# Minibinder design against ketohydroxyglutarate aldolase

This site on an Actinomycetes ketohydroxyglutarate aldolase asks a binder to satisfy several kinds of chemistry at once. A strand running into a proline-rich loop offers backbone groups for hydrogen bonding, while hydrophobic side chains lie among both acidic and basic neighbours. Structures and binding effects here are all computed, and none of these binders has been made or assayed.

Target sequence: MNNPSPGAEPVGVILSVDPDRFSDVVEALRRTGLTVTGEQPVLGTLAGTIAEDRIPELSRVDGVESVDRERTYRLPPPDSPVE

Starting 94-residue minibinder: SKKRAEYYLKYFIKALKREGEDYAAELLELLMKKGLLTLEEDKNGVINVYVNIPGKSPDENIPIIRMEPEPDGRTVKVTILPDKQLKKVEKLVQ

The predicted pose of the binder on its target:
Amino acid sequence: MNNPSPGAEPVGVILSVDPDRFSDVVEALRRTGLTVTGEQPVLGTLAGTIAEDRIPELSRVDGVESVDRERTYRLPPPDSPVE
Amino acid sequence: SKKRAEYYLKYFIKALKREGEDYAAELLELLMKKGLLTLEEDKNGVINVYVNIPGKSPDENIPIIRMEPEPDGRTVKVTILPDKQLKKVEKLVQ
Repeated sequence: MNNPSPGAEPVGVILSVDPDRFSDVVEALRRTGLTVTGEQPVLGTLAGTIAEDRIPELSRVDGVESVDRERTYRLPPPDSPVE
Repeated sequence: SKKRAEYYLKYFIKALKREGEDYAAELLELLMKKGLLTLEEDKNGVINVYVNIPGKSPDENIPIIRMEPEPDGRTVKVTILPDKQLKKVEKLVQ
């Protein structure tokens, strides 16, 4: 129930990969330490989680076009207006 | 519930505008207005936003946003398709 240490918790990422090589690139990404949570082969999109310090290694995998990490937002307090 | 999921999505769209992500924000507003978004909340409270493709079955819905609320009720982690992929999705719905 305690908060995990920074860098110990996996970080969500979205990747663009070459759709013509999708399966091969995904397999290489898994070997780099990516846990895949979703695939869209037609778009060449892959969702997953990875240790934060390993994110730069994802960009180096041949066939990866981009890597974007999750964004974190703090919501207004529950009784604040949302417009 | 759908009201909770819509709350998070509307907040995220406003956040995109504040961050200067105008294309993503405008596309999401258009898709909401056209009724082309499906919001699903799983047992863990994770909200997935899908785009419905006109003329295609729901099995071909495309996930574009994942929103993971933290237990504190004040923080949400969000991933969204990059603009390049969002443009491909826009072409599919036009």

At the start, the binder's fourth strand and the preceding loop pair with the backbone of target Arg71, Tyr73 and Leu75. Its first helix covers target Tyr73 and Leu75, while its third strand and third helix meet target Leu43. Each variant is made from, and compared with, the parent sequence, meaning the best design so far. Swaps always name binder residues.

1. Arg74Asn/Val76Ala is predicted to impair binding. In the binder's loop, Asn74 removes a positive charge near target Arg74 and keeps the backbone bond to target Leu75. On the fourth strand, Ala76 retains valine's contacts, but binder Glu19 loses its hydrogen bond to target Tyr73. Alanine may cover target Leu75 less fully, although the swaps are not separated.

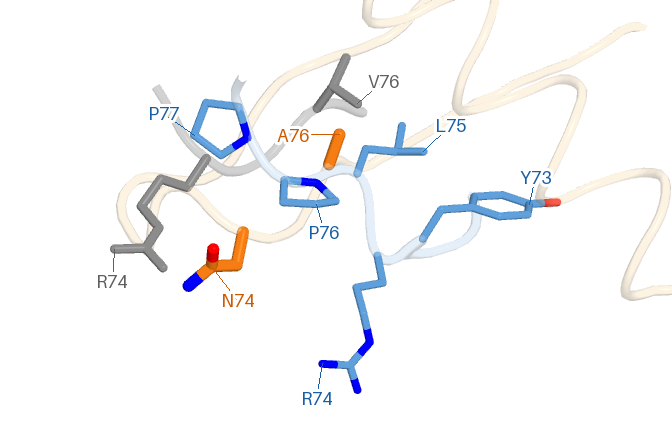
Val76Ala and Arg74Asn beside target Tyr73 to Pro77, with old side chains gray, new ones orange and target residues blue. Here and below, any dashes link polar atoms that lie close in one sampled model; the text goes by what most predictions agree on, which may be fewer bonds.

2. For Phe12Met/Ile62Thr/Val76Ile, the predicted effect is negative. Binder Met12, on the first helix, and Ile76 keep their predecessors' partners. On the third strand, Thr62 leaves target Leu43 and hydrogen-bonds to the backbone of target Glu39 and Gln40. These polar contacts may not repay the lost hydrophobic packing.

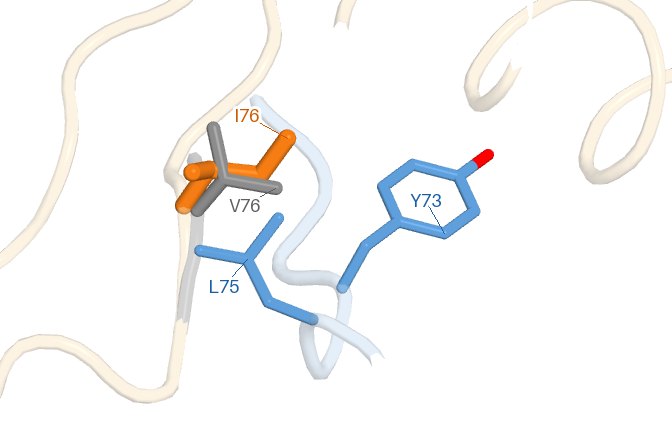
Val76Ile with target Tyr73 and Leu75.

3. Tyr7Gln/Gly73Ser/Lys77Arg is predicted to diminish binding. Tyr7 on the first helix rests against target Leu75 and Val82, whereas glutamine only grazes the target loop. Binder Ser73 adds little contact, and Arg77 repeats lysine's salt bridge to target Glu70. Losing the aromatic ring is a plausible cost.

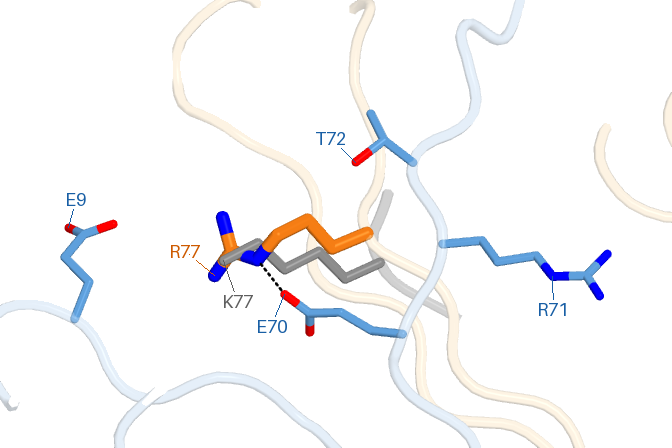
Lys77Arg near target Glu70, Arg71 and Thr72.

4. Tyr11Arg/Arg74Asn is predicted to leave binding about the same. On the first helix, Arg11 trades tyrosine's hydrogen bond to the backbone of target Arg74 for bonds to that of Leu75 and Pro76. Binder Lys14 and Arg18 also gain contacts, but Glu19 loses its polar links to target Arg71 and Tyr73. Gains and losses appear to cancel, and the parent sequence stays.

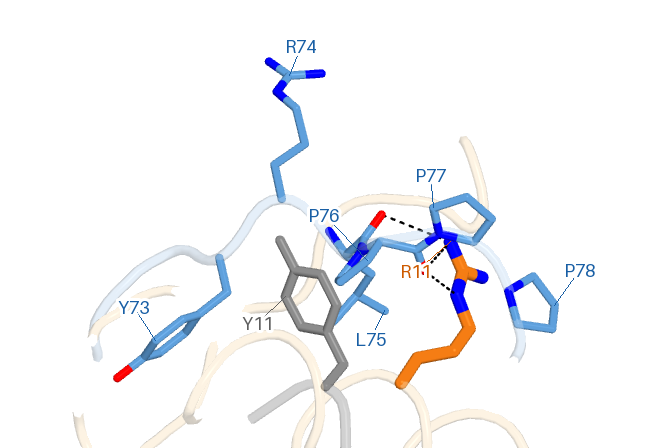
Tyr11Arg along target Tyr73 to Pro78.

5. Tyr11Arg/Arg74Asn/Thr79Arg is predicted to boost binding greatly. On the fourth strand, threonine meets target Ile14 and Glu70; arginine also lies across target Gly12 and Val13 and hydrogen-bonds to the backbone of Gly48. Only Thr79Arg distinguishes this from variant 4, so it earns the credit in this background, probably because a longer side chain covers more of the target's sheet. All three swaps enter the parent sequence.

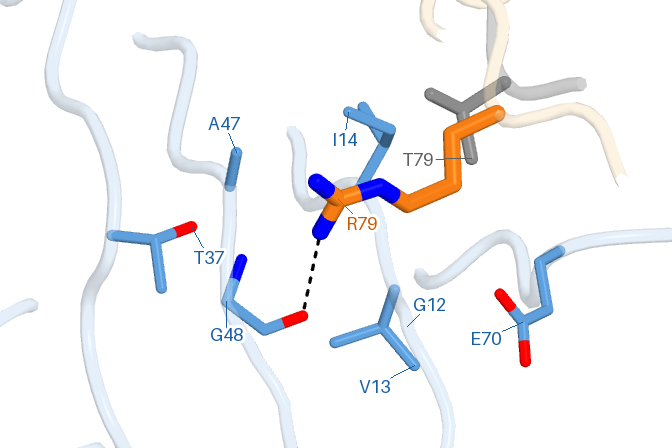
Thr79Arg with target Gly12, Val13, Ile14, Gly48 and Glu70.

6. Ile62Leu/Pro63Gln is predicted to improve binding. On the third strand, Leu62 keeps isoleucine's contact with target Leu43, which binder Val89 now joins. Where proline leans on target Gln40, Gln63 hydrogen-bonds to it through its own backbone. Replacing proline frees a backbone NH, which may help, though neither swap is tried alone. Both are carried forward.

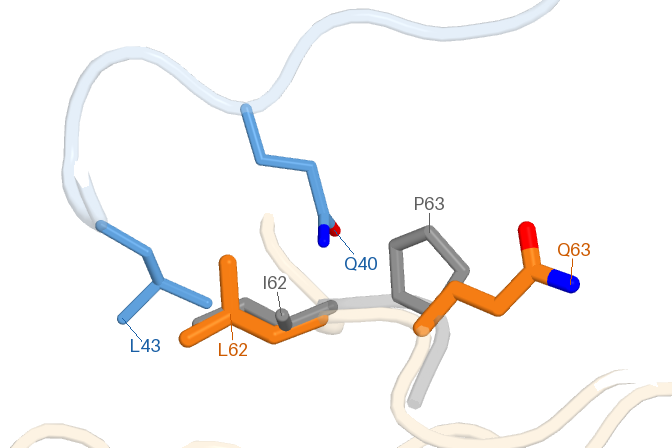
Ile62Leu and Pro63Gln beside target Gln40 and Leu43.

7. Arg18Glu/Asn74Ile/Arg79Asn is predicted to be severely damaging. On the first helix, Glu18 drops arginine's bond to the backbone of target Arg74. Binder Asn79, apparently too short, gives up the broad contact with the target's sheet. Binder Ile74 adds packing against target Leu75, but the binder moves and its first helix loses contacts along the target loop.

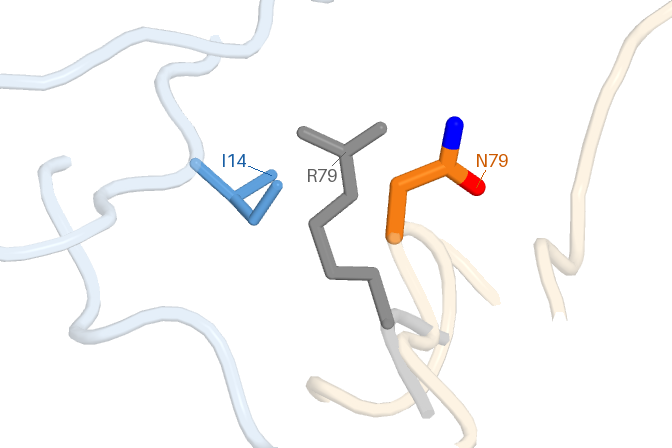
Arg79Asn near target Ile14, with the old binder laid onto the new pose.

8. With Asn74Val/Lys84His, the predicted effect is strongly negative. On the third helix, the shorter and mostly neutral histidine loses lysine's salt bridge to target Glu65. Binder Val74 gains contact with target Leu75 as binder Tyr8 loses it, and Arg11 and Lys14 stop packing against the target's prolines. Either swap could be responsible.

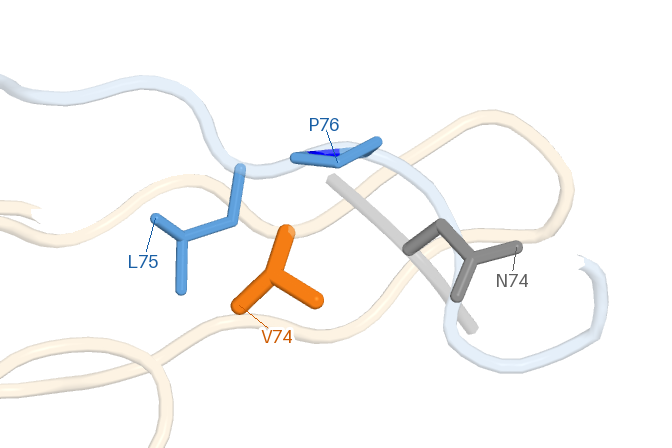
Asn74Val by target Leu75 and Pro76, with the old binder superposed on the new pose.

9. Asn74Arg/Arg79Glu/Gln85Asn is predicted to be tolerated, with no clear gain, so the parent sequence stands. Binder Glu79 still covers target Gly12, Ile14 and Glu70, despite losing the bond to Gly48 and sharing Glu70's charge. This suggests that reach matters more than charge here. Binder Arg74 keeps the backbone pairing, while Asn85 on the third helix loses the hydrogen bond to target Ser16.

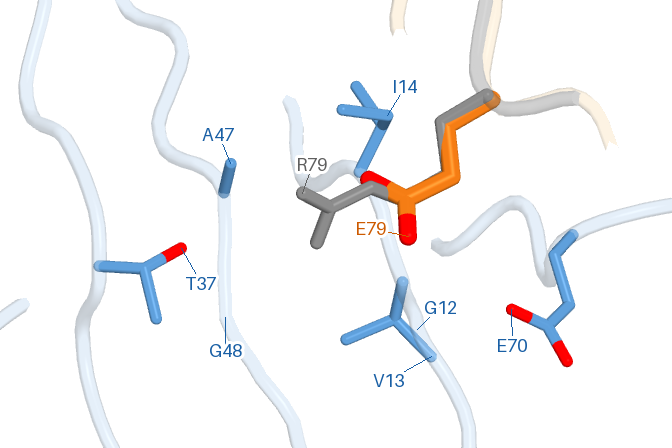
Arg79Glu with target Gly12, Ile14, Gly48 and Glu70.

10. Leu16Ile/Asn74Tyr/Lys84Glu is predicted to diminish binding sharply. Binder Glu84 loses the salt bridge to target Glu65, which would be expected to repel it. Binder Ile16 gains packing against target Tyr73, but Tyr74 adds nothing to the existing backbone bond. The binder settles differently, with its Tyr8 and Arg11 no longer resting on target Leu75.

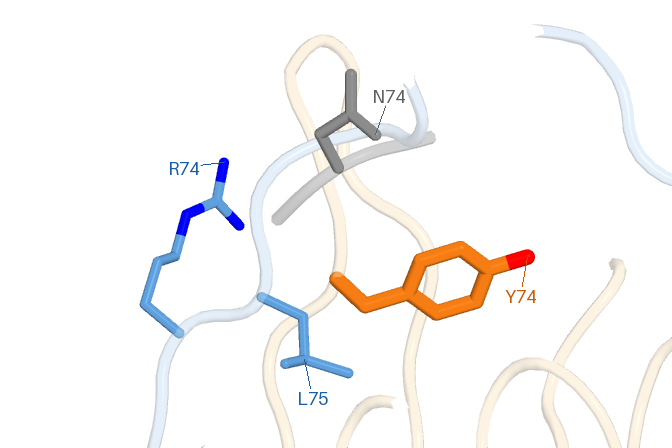
Asn74Tyr near target Arg74 and Leu75, with the old binder laid onto the new pose.

11. Leu16Trp/Gln63Tyr/Lys77Arg is predicted to impair binding severely. Binder Trp16 reaches target Arg71 and Tyr73, Arg77 forms a salt bridge with target Glu70, and Tyr63 keeps its backbone bond. However, binder Arg11 and Lys14 lose contacts with the target's prolines. The bulky tryptophan may disturb how the first helix sits, outweighing the additions.

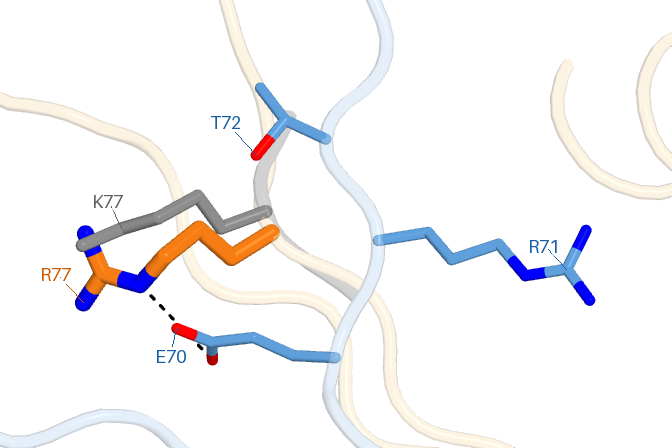
Lys77Arg beside target Glu70, Arg71 and Thr72.

12. The predicted effect of Ala15Val/Val78Ile/Lys84Ala is strongly negative. On the fourth strand, Ile78 pairs with target Tyr73 instead of Arg71, suggesting that the strand slips by two residues. On the first helix, Val15 meets target Leu75 rather than Pro76, and binder Ala84 cannot bridge to target Glu65. Added bulk, lost charge or both may drive the rearrangement.

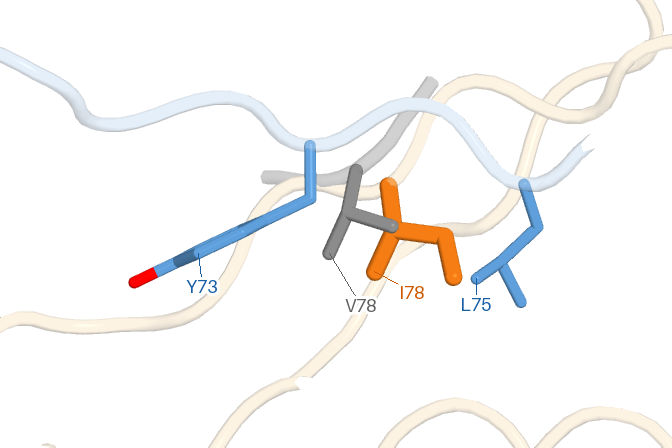
Val78Ile with target Tyr73 and Leu75, the old binder superposed on the new pose.

13. Tyr8Phe/Arg11His/Glu70Asp is predicted to be damaging. Binder His11 lies against target Leu75 and Pro76 without arginine's hydrogen bonds to their backbone, and Phe8 moves from target Leu75 to Pro78. Binder Lys14 and Arg18 also lose contacts. The binder's loop position 70 hardly engages the target in either form, so the helix swaps are the likelier cause.

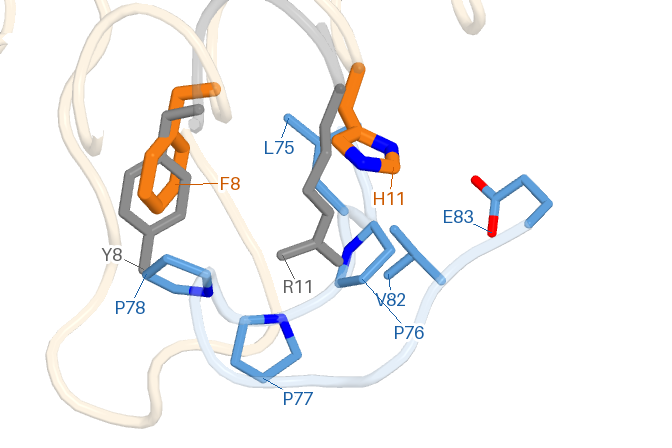
Arg11His and Tyr8Phe along target Leu75 to Pro78.

14. Arg11Ser/Leu81Ile is predicted to diminish binding. Binder Ser11 still touches target Leu75 but seems too short to bond to the loop's backbone, and binder Lys14 again loses its salt bridge to target Asp79. Just past the fourth strand, Ile81 only brushes target Ile14 and Thr45, where leucine packs, so both swaps may contribute.

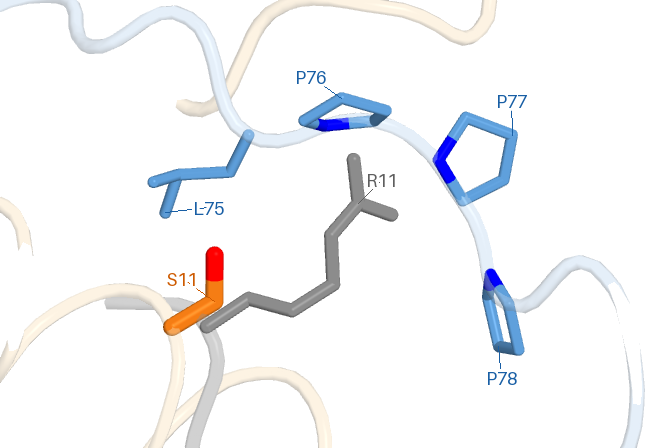
Arg11Ser beside target Leu75 to Pro78.

15. For Arg11Asn/Lys88Glu, the predicted effect is negative. Binder Asn11 scarcely reaches target Leu75, and Glu88 on the third helix cannot donate lysine's hydrogen bond to the backbone of target Leu43. Binder Lys14 and Arg18 lose the same contacts as in variants 13 and 14, suggesting that Arg11 holds the target loop within their reach.

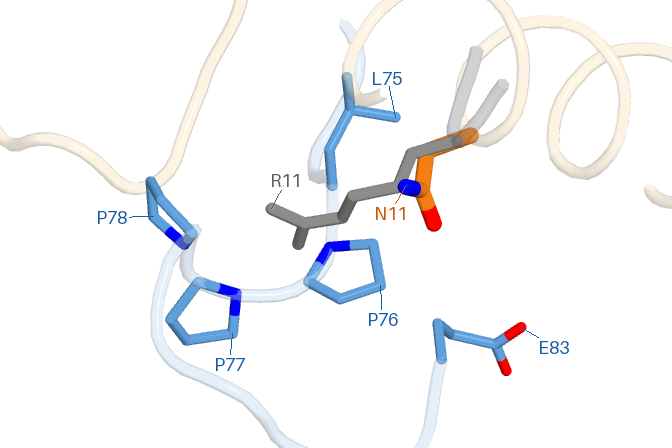
Arg11Asn with target Leu75 to Pro78 and Glu83.

16. Leu62Ile/Asn74Phe is predicted to impair binding greatly. Both positions keep their contacts, with target Leu43 and Leu75 respectively, so the local changes do not explain the result. The binder as a whole moves, gaining salt bridges to target Glu65 and Glu70 while its Tyr8 and Lys14 lose contacts with the target loop.

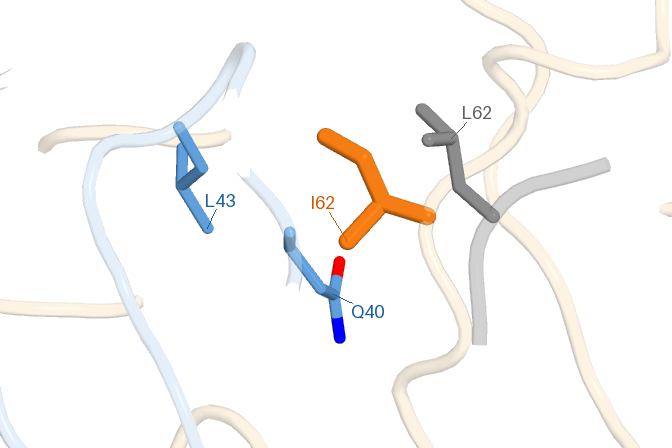
Leu62Ile near target Gln40 and Leu43.

17. Leu16Asp/Gln63Asn is predicted to be damaging. Binder Asp16 stays at the fringe of target Tyr73, and Asn63 keeps the backbone bond to target Gln40. Farther away, binder Leu81 leaves target Ile14 and Lys88 loses its bond to target Leu43. The contacts at the swapped positions offer no clear cause.

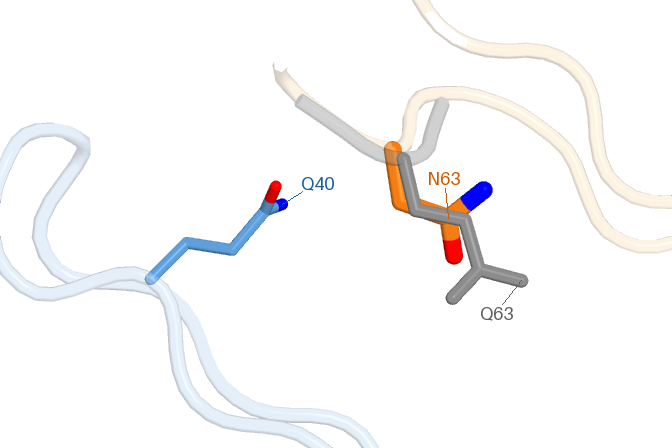
Gln63Asn beside target Gln40.

18. Ser57Pro/Pro69Ile/Ile80Met is predicted to be roughly neutral and is not carried forward. Binder positions 57, in a loop, and 69, on the third strand, make no lasting target contact before or after. On the fourth strand, Met80 remains as peripheral as isoleucine. New contacts elsewhere with target Tyr73 may offset binder Leu81 leaving target Ile14.

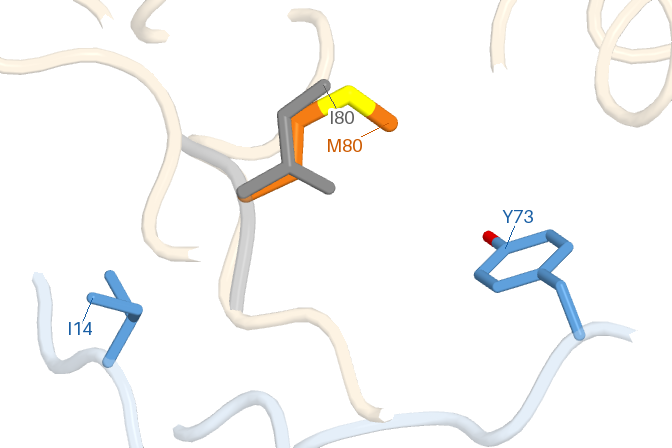
Ile80Met with target Ile14 and Tyr73.

The best design overall is variant 6, which carries Tyr11Arg/Ile62Leu/Pro63Gln/Arg74Asn/Thr79Arg. It is predicted to bind far better than the starting design, and its interface is modelled with confidence.

Final sequence: SKKRAEYYLKRFIKALKREGEDYAAELLELLMKKGLLTLEEDKNGVINVYVNIPGKSPDENLQIIRMEPEPDGNTVKVRILPDKQLKKVEKLVQ

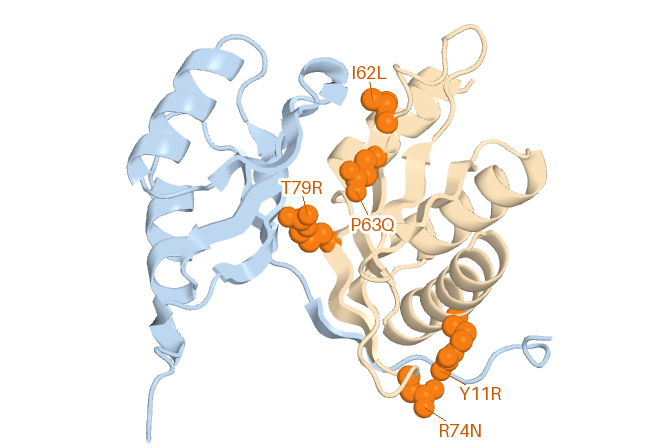
The final complex, with the target pale blue, the binder pale orange and side chains that differ from the start as orange spheres.

The predictions favor a binder that pairs its backbone with target Arg71, Tyr73 and Leu75, using valines at binder positions 76 and 78. The clearest gain comes from a long side chain at 79 that spans target Gly12 and Ile14: arginine serves, and glutamate appears tolerable. On the first helix, they favor aromatic residues at 7, 8 and 12, with Arg11 bonding to the target loop's backbone, supported by Lys14 and Arg18. Elsewhere they favor binder Leu62 against target Leu43, a backbone bond from position 63 to target Gln40, and binder Lys84 opposite target Glu65.

What to avoid is less certain, because those swaps come in combinations. The predictions disfavor hydrophobic or aromatic residues at binder position 74, shorter replacements for Arg11, asparagine at 79, replacement of Leu16 and loss of the positive charge at 84. Added contacts and salt bridges are not predicted to compensate when the first helix loosens its hold on the target's proline-rich loop.